Designing a minibinder against a SpoIIAA-like protein

How does a small protein cover a greasy patch that has positive charges at its edges? This is the problem posed by a SpoIIAA-like protein from Mariprofundus, whose largely helical site displays methionines, leucines and tyrosine alongside arginines. Every structure and outcome here is a computed prediction, untested by experiment.

The target sequence is: MDFTATLDEENKRIVVKSKCILDLQVINSIRTEIVSHLEGREGWDVLVDHSESTLGDLRYPEMSNVAQETISKFVPLGVRRFALVVNVDDYGMGRMWELLTADKSSISTHAFKTVGQAIQYLDESE

The starting binder is: MSREEFEKALDALERMIQAGNSPEAVADKIERIIFRFAKFEEVSDEEIKGLLELYEKFSKLAKQ

The predicted pose of the binder on its target:
């Protein structure tokens, strides 16, 4: 099992935690899982925790495409904020993801080195 | 990581561009700079964004 998905009804967020080598297939599976859970849950947040995962052989064009496709699937669901936590060694990829997704949609996106920082972001008032 | 290492990498990139290296080679170099240095806080978001914009420019040229 490459990841778990947990609904936190109290905070209106889905929390996905992975522990694997990330590739396109795993990333696509995570997106599908989130979409299936968030139908009808407008205004929810997404926390994806890859802190115990490692980036595979993904190159920039593949990451750009995945980021774009993920945002396009999340916009119709009414996702409010999307927090991505990355392994410290892969944090540069997180910054790239954040910059690629900034100002592209109504969804607020940020990348973090720790889950605690991500939760602070999701808990911030508007 | 020293700020000097990043600046040397940017200088090398500039020389490739001035020497007329292929857009593909320039795009590959930009990607390698980002992957190596973007994890360091000494590299600003503005610098990473600038490199990403430059990468997209040369990637488009490489496909023509």
């Amino acid at each position: 099992m490459d990841f778990t998905a947990t609904l936190d009804e109290e905070n209106k967020r889905i929390v996905v935690k992975s522990k694997c080598i990330l590739d396109l297939q795993v990333i696509n599976s995570i997106r599908t899982e989130i979409v299936s859970h968030l139908e009808g849950r407008e205004g929810w947040d997404v926390l994806v925790d890859h802190s115990e995962s490692t980036l595979g052989d993904l190159r920039y064009p593949e990451m750009s495409n995945v980021a774009q496709e993920t945002i396009s699937k999340f916009v119709p669901l009414g996702v409010r904020r999307f927090a991505l936590v990355v392994n410290v060694d892969d944090y540069g990829m997180g910054r790239m993801w954040e910059l690629l997704t900034a100002d592209k949609s109504s969804i607020s996106t940020h990348a973090f080195k720790t889950v605690g920082q991500a939760i602070q972001y999701l808990d911030e008032s508007e | 990581m020293s700020r000097e290492e990043f600046e040397k990498a940017l200088d090398a990139l500039e020389r490739m561009i001035q020497a007329g290296n292929s857009p593909e080679a320039v795009a590959d170099k930009i990607e390698r700079i980002i992957f190596r240095f973007a994890k360091f806080e000494e590299v600003s978001d503005e610098e990473i964004k600038g490199l990403l914009e430059l990468y997209e420019k040369f990637s488009k040229l490489a496909k023509q």

The binder's second helix meets the target's Arg59, Tyr60, Gly92, Met93 and Met96. The following loop offers backbone hydrogen bonds to target Arg95, and the third helix lies against Tyr60, Arg95 and Leu99. Each design is made from the best so far, its parent. Replacements are always in the binder, and the partners they contact belong to the target.

We begin with Phe35 to Trp in the second helix and Val43 to Glu in the loop, which greatly weaken predicted binding. Phe35 rests against Arg59, Met93 and Met96, while the Val43 backbone hydrogen-bonds to Arg95. The variant cannot be placed reliably, so the cause is unclear, and we keep the starting binder.

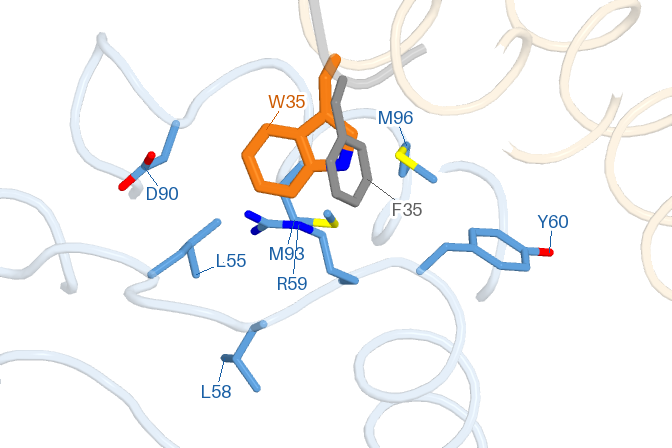
Phe35 to Trp, with the old side chain gray, the new one orange, and target residues including Arg59, Met93 and Met96 blue. Dashes in these pictures mark polar contacts in a single prediction; the text follows the consensus of the predictions, so the two can differ.

Following Glu31 to Asp in the second helix, with Ile48 to Leu and Leu52 to Phe in the third, the modelled complex is far more stable. Asp31 keeps the salt bridge to Arg59 and the hydrogen bond to the Tyr60 backbone, and Leu48 still meets Arg95 and Leu99. Where Leu52 touches only Tyr60, Phe52 also reaches Met96, Leu99 and Leu100. The ring plausibly fills out the greasy patch, although its effect is not isolated. All three replacements go forward.

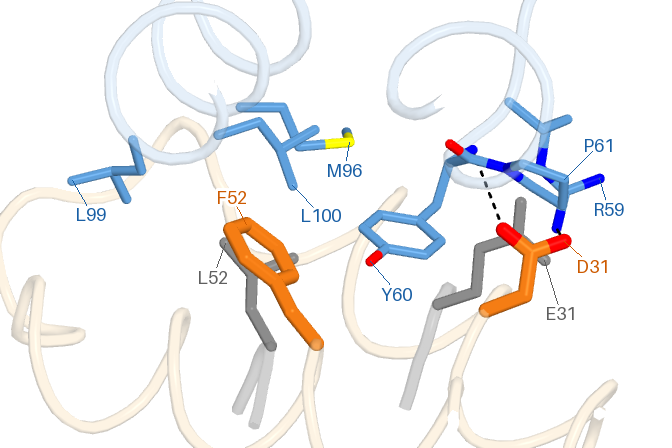
Glu31 to Asp and Leu52 to Phe, with target Arg59, Tyr60, Met96 and Leu100.

With Ile34 to Leu and Phe35 to Gln, both in the second helix, the computed interface is likely better than the parent's. Leu34 retains Tyr60 and Met96. Gln35 gives up Met93 but hydrogen-bonds to Arg59, and binder Ala38 gains contact with Met96. An amide may suit this charged edge, and this design becomes the parent.

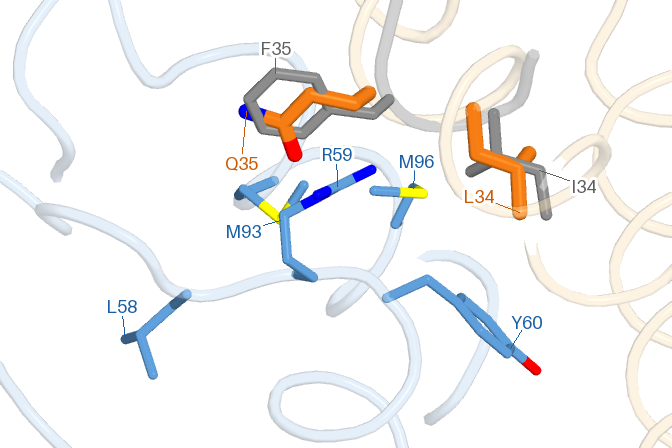
Phe35 to Gln and Ile34 to Leu, with target Arg59, Tyr60 and Met96.

Predicted binding with Leu34 to Gln, Ala38 to Leu and Phe52 to Arg worsens sharply. All three original residues touch Met96, and Ala38 also sits against Gly92. No dependable arrangement emerges, but polar groups on a greasy surface and crowding near the glycine are both plausible causes.

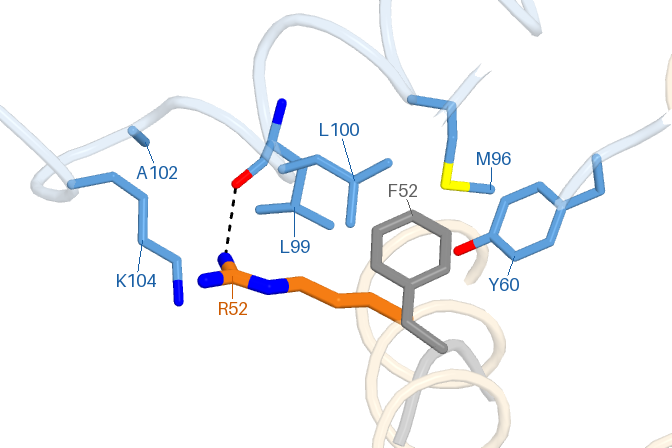
Phe52 to Arg, with target Tyr60, Met96, Leu99 and Leu100.

Asp31 to Leu and Gln35 to Gly render the binder far less potent in the model. Leu31 touches Tyr60 but forms neither the salt bridge nor the backbone hydrogen bond, and Gly35 makes no lasting contact. Releasing Arg59 at both positions probably costs too much.

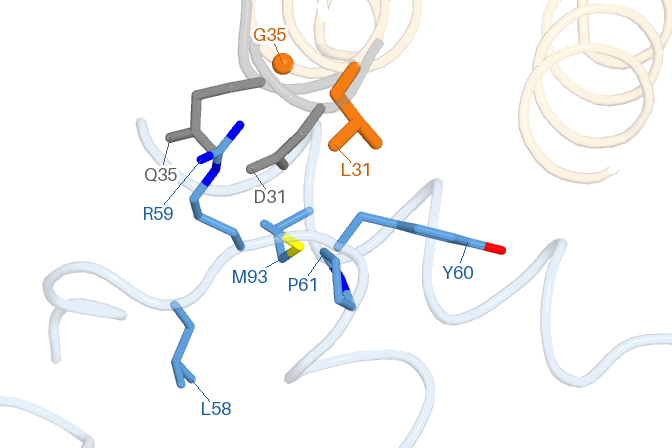
Asp31 to Leu and Gln35 to Gly, with target Arg59 and Tyr60.

In the third helix, Asp45 to Ile, Phe52 to Met and Tyr55 to Leu greatly weaken predicted binding. Met52 keeps the ring's partners, but Ile45 loses the salt bridge to Arg95, and Leu55 loses Pro61. Binder Asp31 also lets go of the Tyr60 backbone, suggesting that the disturbance spreads across the interface.

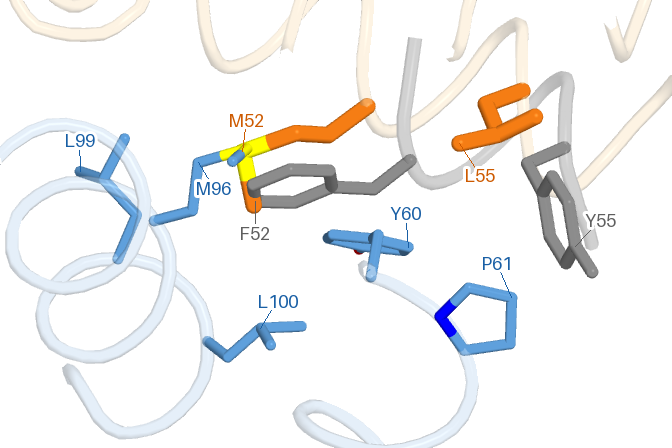
Phe52 to Met and Tyr55 to Leu, with target Tyr60, Pro61 and Met96.

Following Arg32 to Ala, Phe40 to Trp and Asp45 to Leu, the complex is expected to be far less stable. Removing Arg32 from the second helix should ease repulsion with Arg59, but leucine cannot replace the Asp45 salt bridge to Arg95, which also bonds to the loop backbone at Phe40. Without a trustworthy structure, we cannot apportion blame.

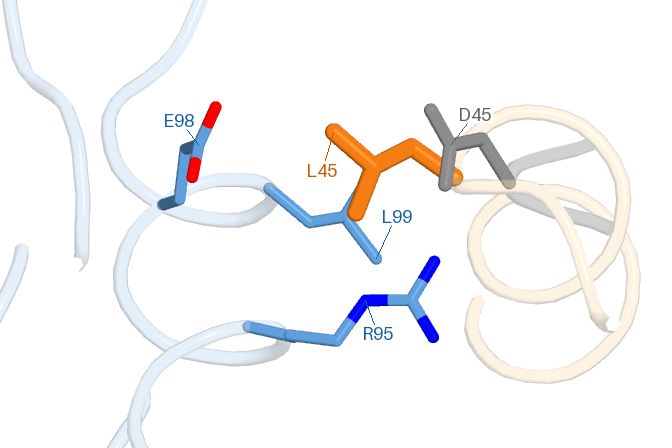
Asp45 to Leu, with target Arg95, Glu98 and Leu99.

With Lys49 to Met and Phe52 to Tyr, the computed interface is likely far worse than the parent's. Position 49, in the third helix, touches Leu99 either way. Tyr52 gains a hydrogen bond to Ser64 but leaves Tyr60 and Leu99, while binder Tyr55 and Glu56 also lose Tyr60. Accommodating the hydroxyl may pull the ring out of place.

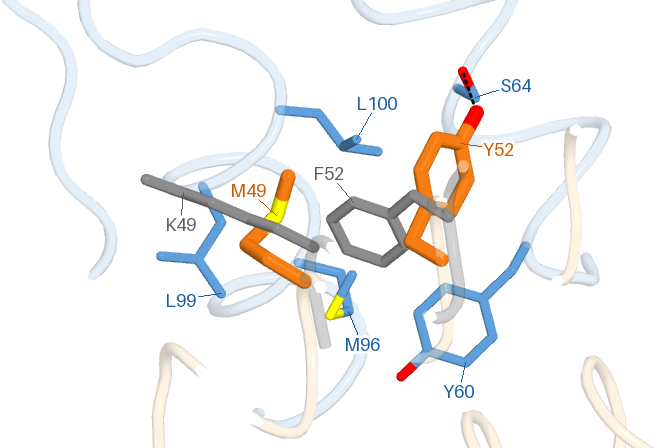
Phe52 to Tyr and Lys49 to Met, with target Tyr60, Ser64 and Leu99.

Predicted binding with Glu41 to Trp and Glu56 to Phe falls steeply. In the parent, loop residue Glu41 only grazes Arg95, while Glu56 in the third helix hydrogen-bonds to Tyr60. Phenylalanine cannot supply that bond, though the variant's placement is too uncertain to confirm this explanation.

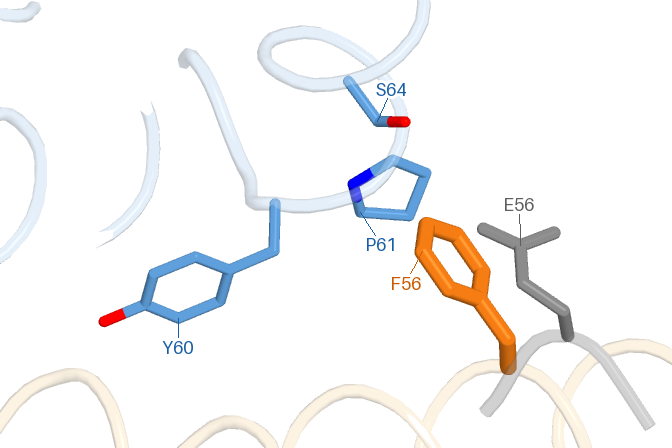
Glu56 to Phe, with target Tyr60, Pro61 and Ser64.

Ala38 to Asp, Leu48 to Trp and Phe52 to Glu make for a far less potent predicted binder. It shifts to a different position, and all three sites lose their hold on the surface around Gly92, Met96 and Leu99. Carboxylates are costly to bury, which may explain the move.

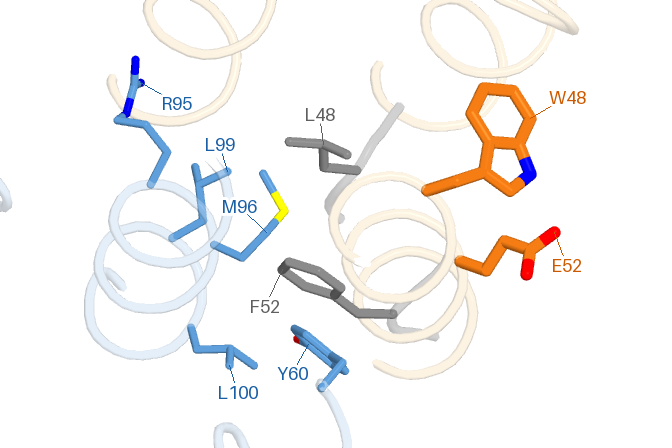
Phe52 to Glu and Leu48 to Trp, with target Arg95, Met96 and Leu99.

In the second helix, Asp31 to Ser and Gln35 to Phe leave predicted binding about as it is. Ser31 only brushes the target, and Phe35 lies against Arg59 without a hydrogen bond. The polar bonds here are apparently replaceable, perhaps because a ring against arginine compensates. The parent stays.

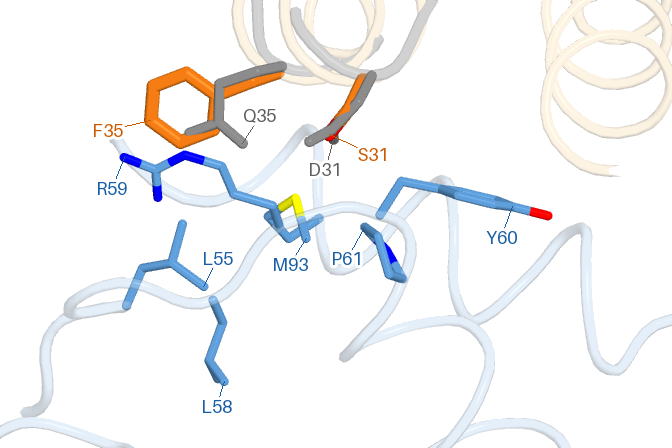
Asp31 to Ser and Gln35 to Phe, with target Arg59, Tyr60 and Pro61.

Following Leu48 to Val, Phe52 to Tyr and Glu56 to Ile, the modelled complex is far less stable. Val48 keeps its partners, but Tyr52 loses Leu99 and Ile56 cannot hydrogen-bond to Tyr60. Binder Asp31 and Gln35 lose their hydrogen bonds too, so both helices seem less well seated.

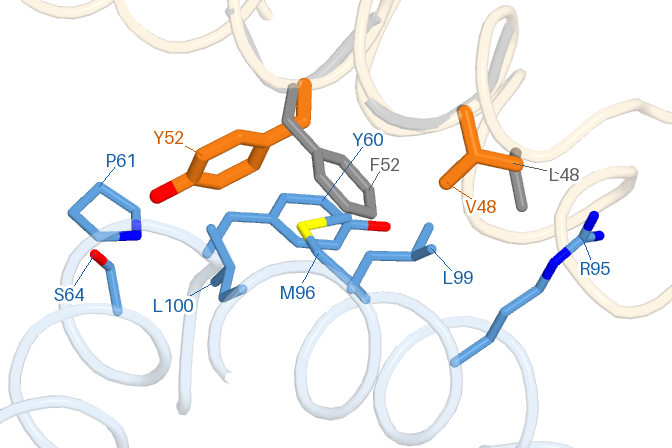
Phe52 to Tyr and Leu48 to Val near target Tyr60 and Leu99, with the parent overlaid on the new pose.

With Gln35 to Phe, Leu48 to Ile and Phe52 to Met, the computed interface is likely worse than the parent's. Ile48 retains Arg95 and Leu99, but Met52 falls short of Leu100. The hydrogen bonds from position 35 to Arg59 and from Asp31 to Tyr60 disappear. A flexible methionine may fill the patch less well than a ring.

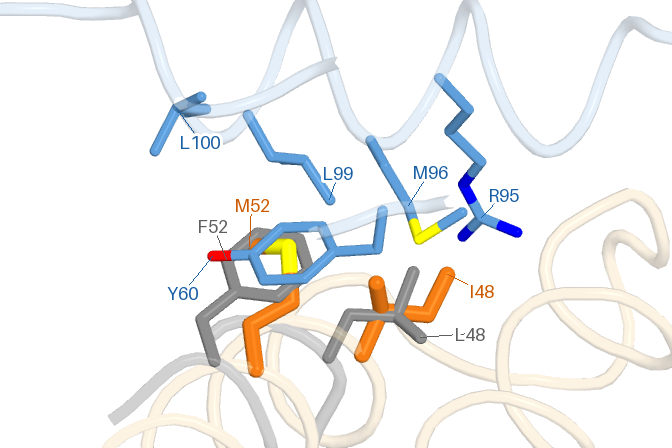
Phe52 to Met and Leu48 to Ile, with target Met96, Leu99 and Leu100.

Predicted binding with Glu41 to Asp and Glu56 to Ala worsens greatly, and no reliable complex emerges. Position 41, scarcely in contact with Arg95, keeps its charge, so suspicion falls on removing the hydrogen bond from Glu56 to Tyr60. An effect on the loop remains possible.

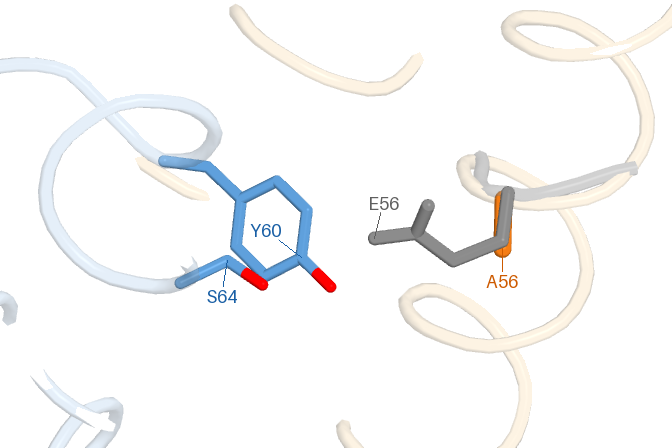
Glu56 to Ala near target Tyr60 and Ser64, with the variant overlaid on the parent's pose.

Asp31 to Glu and Lys49 to Gln render the binder far less potent in the model. Glu31 preserves the salt bridge but misses the Tyr60 backbone, Gln35 loses its bond to Arg59, and Gln49 hardly reaches Leu99. The longer acid may fit less neatly, though either replacement could be responsible.

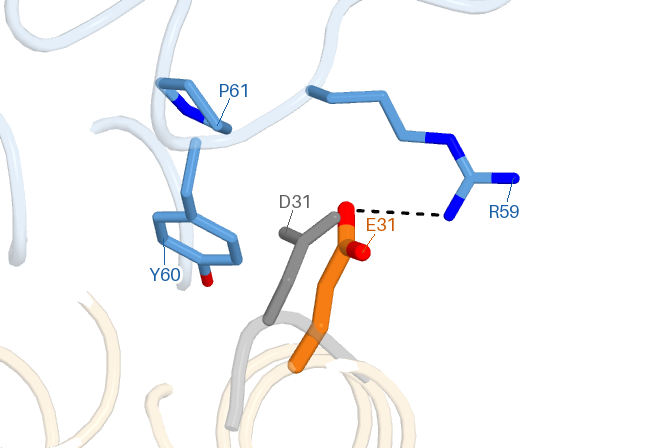
Asp31 to Glu, with target Arg59, Tyr60 and Pro61.

Across both contacting helices, Asp31 to Met, Gln35 to Trp and Asp45 to Trp greatly weaken predicted binding. Met31 touches Tyr60, Trp35 spreads onto Met93 and Met96, and Trp45 reaches Ala102. New salt bridges form elsewhere, but those from positions 31 and 45 to the arginines vanish, and Phe52 loses Met96. The added contacts apparently cannot repay these losses.

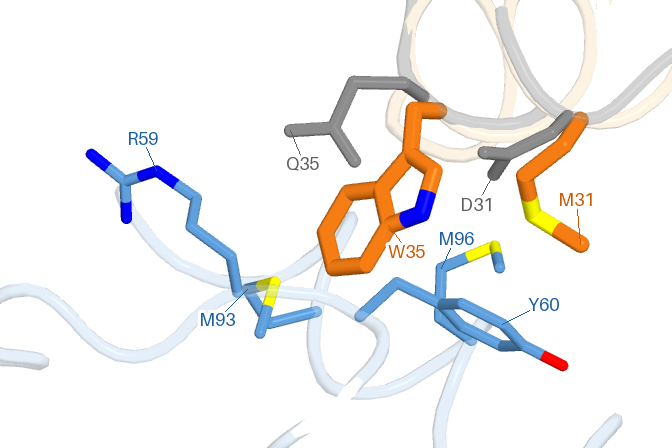
Gln35 to Trp and Asp31 to Met near target Arg59, Tyr60 and Met93, with the parent overlaid on the new pose.

Following Gln35 to Phe and Ala38 to Val, the modelled complex is less stable. Phe35 trades the Arg59 hydrogen bond for contact with Met93. Val38 keeps alanine's partners, yet Leu34 loses Met96 and Lys49 loses Leu99, as though the extra bulk props the surfaces apart.

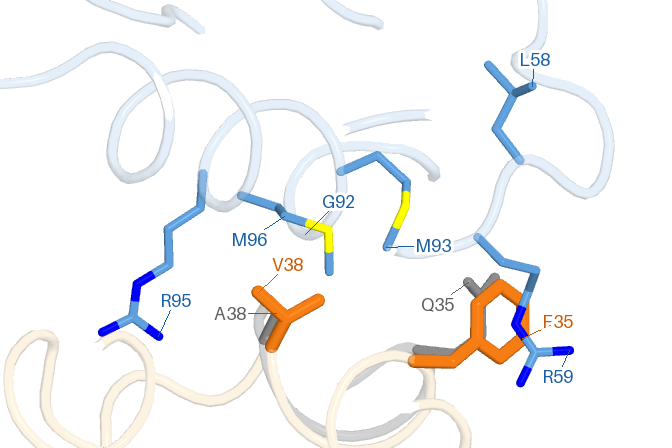
Ala38 to Val and Gln35 to Phe, with target Arg59, Gly92 and Met96.

With Ala27 to Met, Gln35 to Asn and Leu48 to Ile, the computed interface is likely about equal to the parent's. Position 27, in the second helix, has no steady partner either way, and Ile48 keeps Arg95 and Leu99. Asn35 touches Arg59 without hydrogen-bonding, again suggesting that this bond is dispensable. We keep the parent.

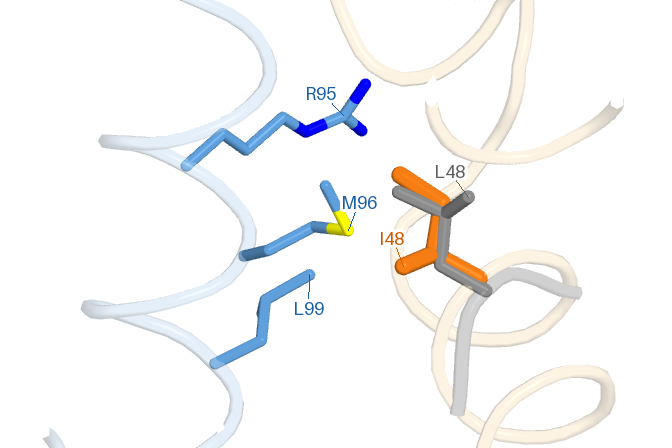
Leu48 to Ile, with target Arg95, Met96 and Leu99.

The best design overall is therefore the third, carrying Asp31, Leu34, Gln35, Leu48 and Phe52, and it is predicted to bind far better than the start. Its sequence is: MSREEFEKALDALERMIQAGNSPEAVADKIDRILQRFAKFEEVSDEELKGLFELYEKFSKLAKQ

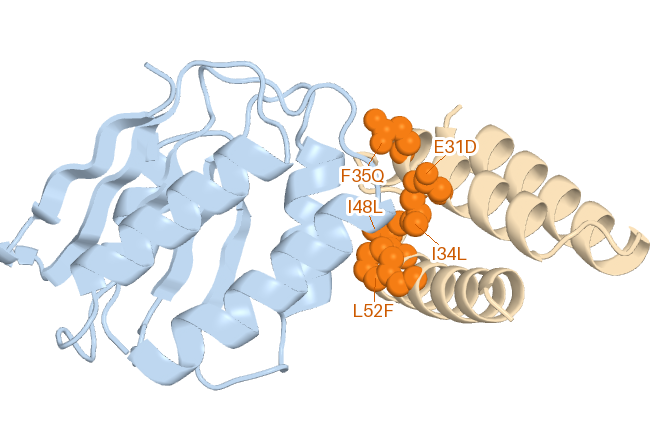
The final complex, with the target pale blue, the binder pale orange, and side chains that differ from the start as orange spheres.

So what does this target want? At the centre, the predictions favor phenylalanine at binder position 52, spanning target Tyr60, Met96, Leu99 and Leu100. Around it they favor leucine at 34, leucine or isoleucine at 48, a small alanine at 38, and tyrosine at 55. At the rim, they favor Asp45 and the loop backbone holding target Arg95, and Glu56 bonding to target Tyr60. Facing target Arg59, Asp31 with Gln35 serves well, although serine with phenylalanine does about equally.

Because replacements come in groups, the cautions are inferences. The predictions disfavor charge, a hydroxyl or methionine at 52, larger residues at 38, giving up the acids at 45 and 56, and leaving target Arg59 without a partner.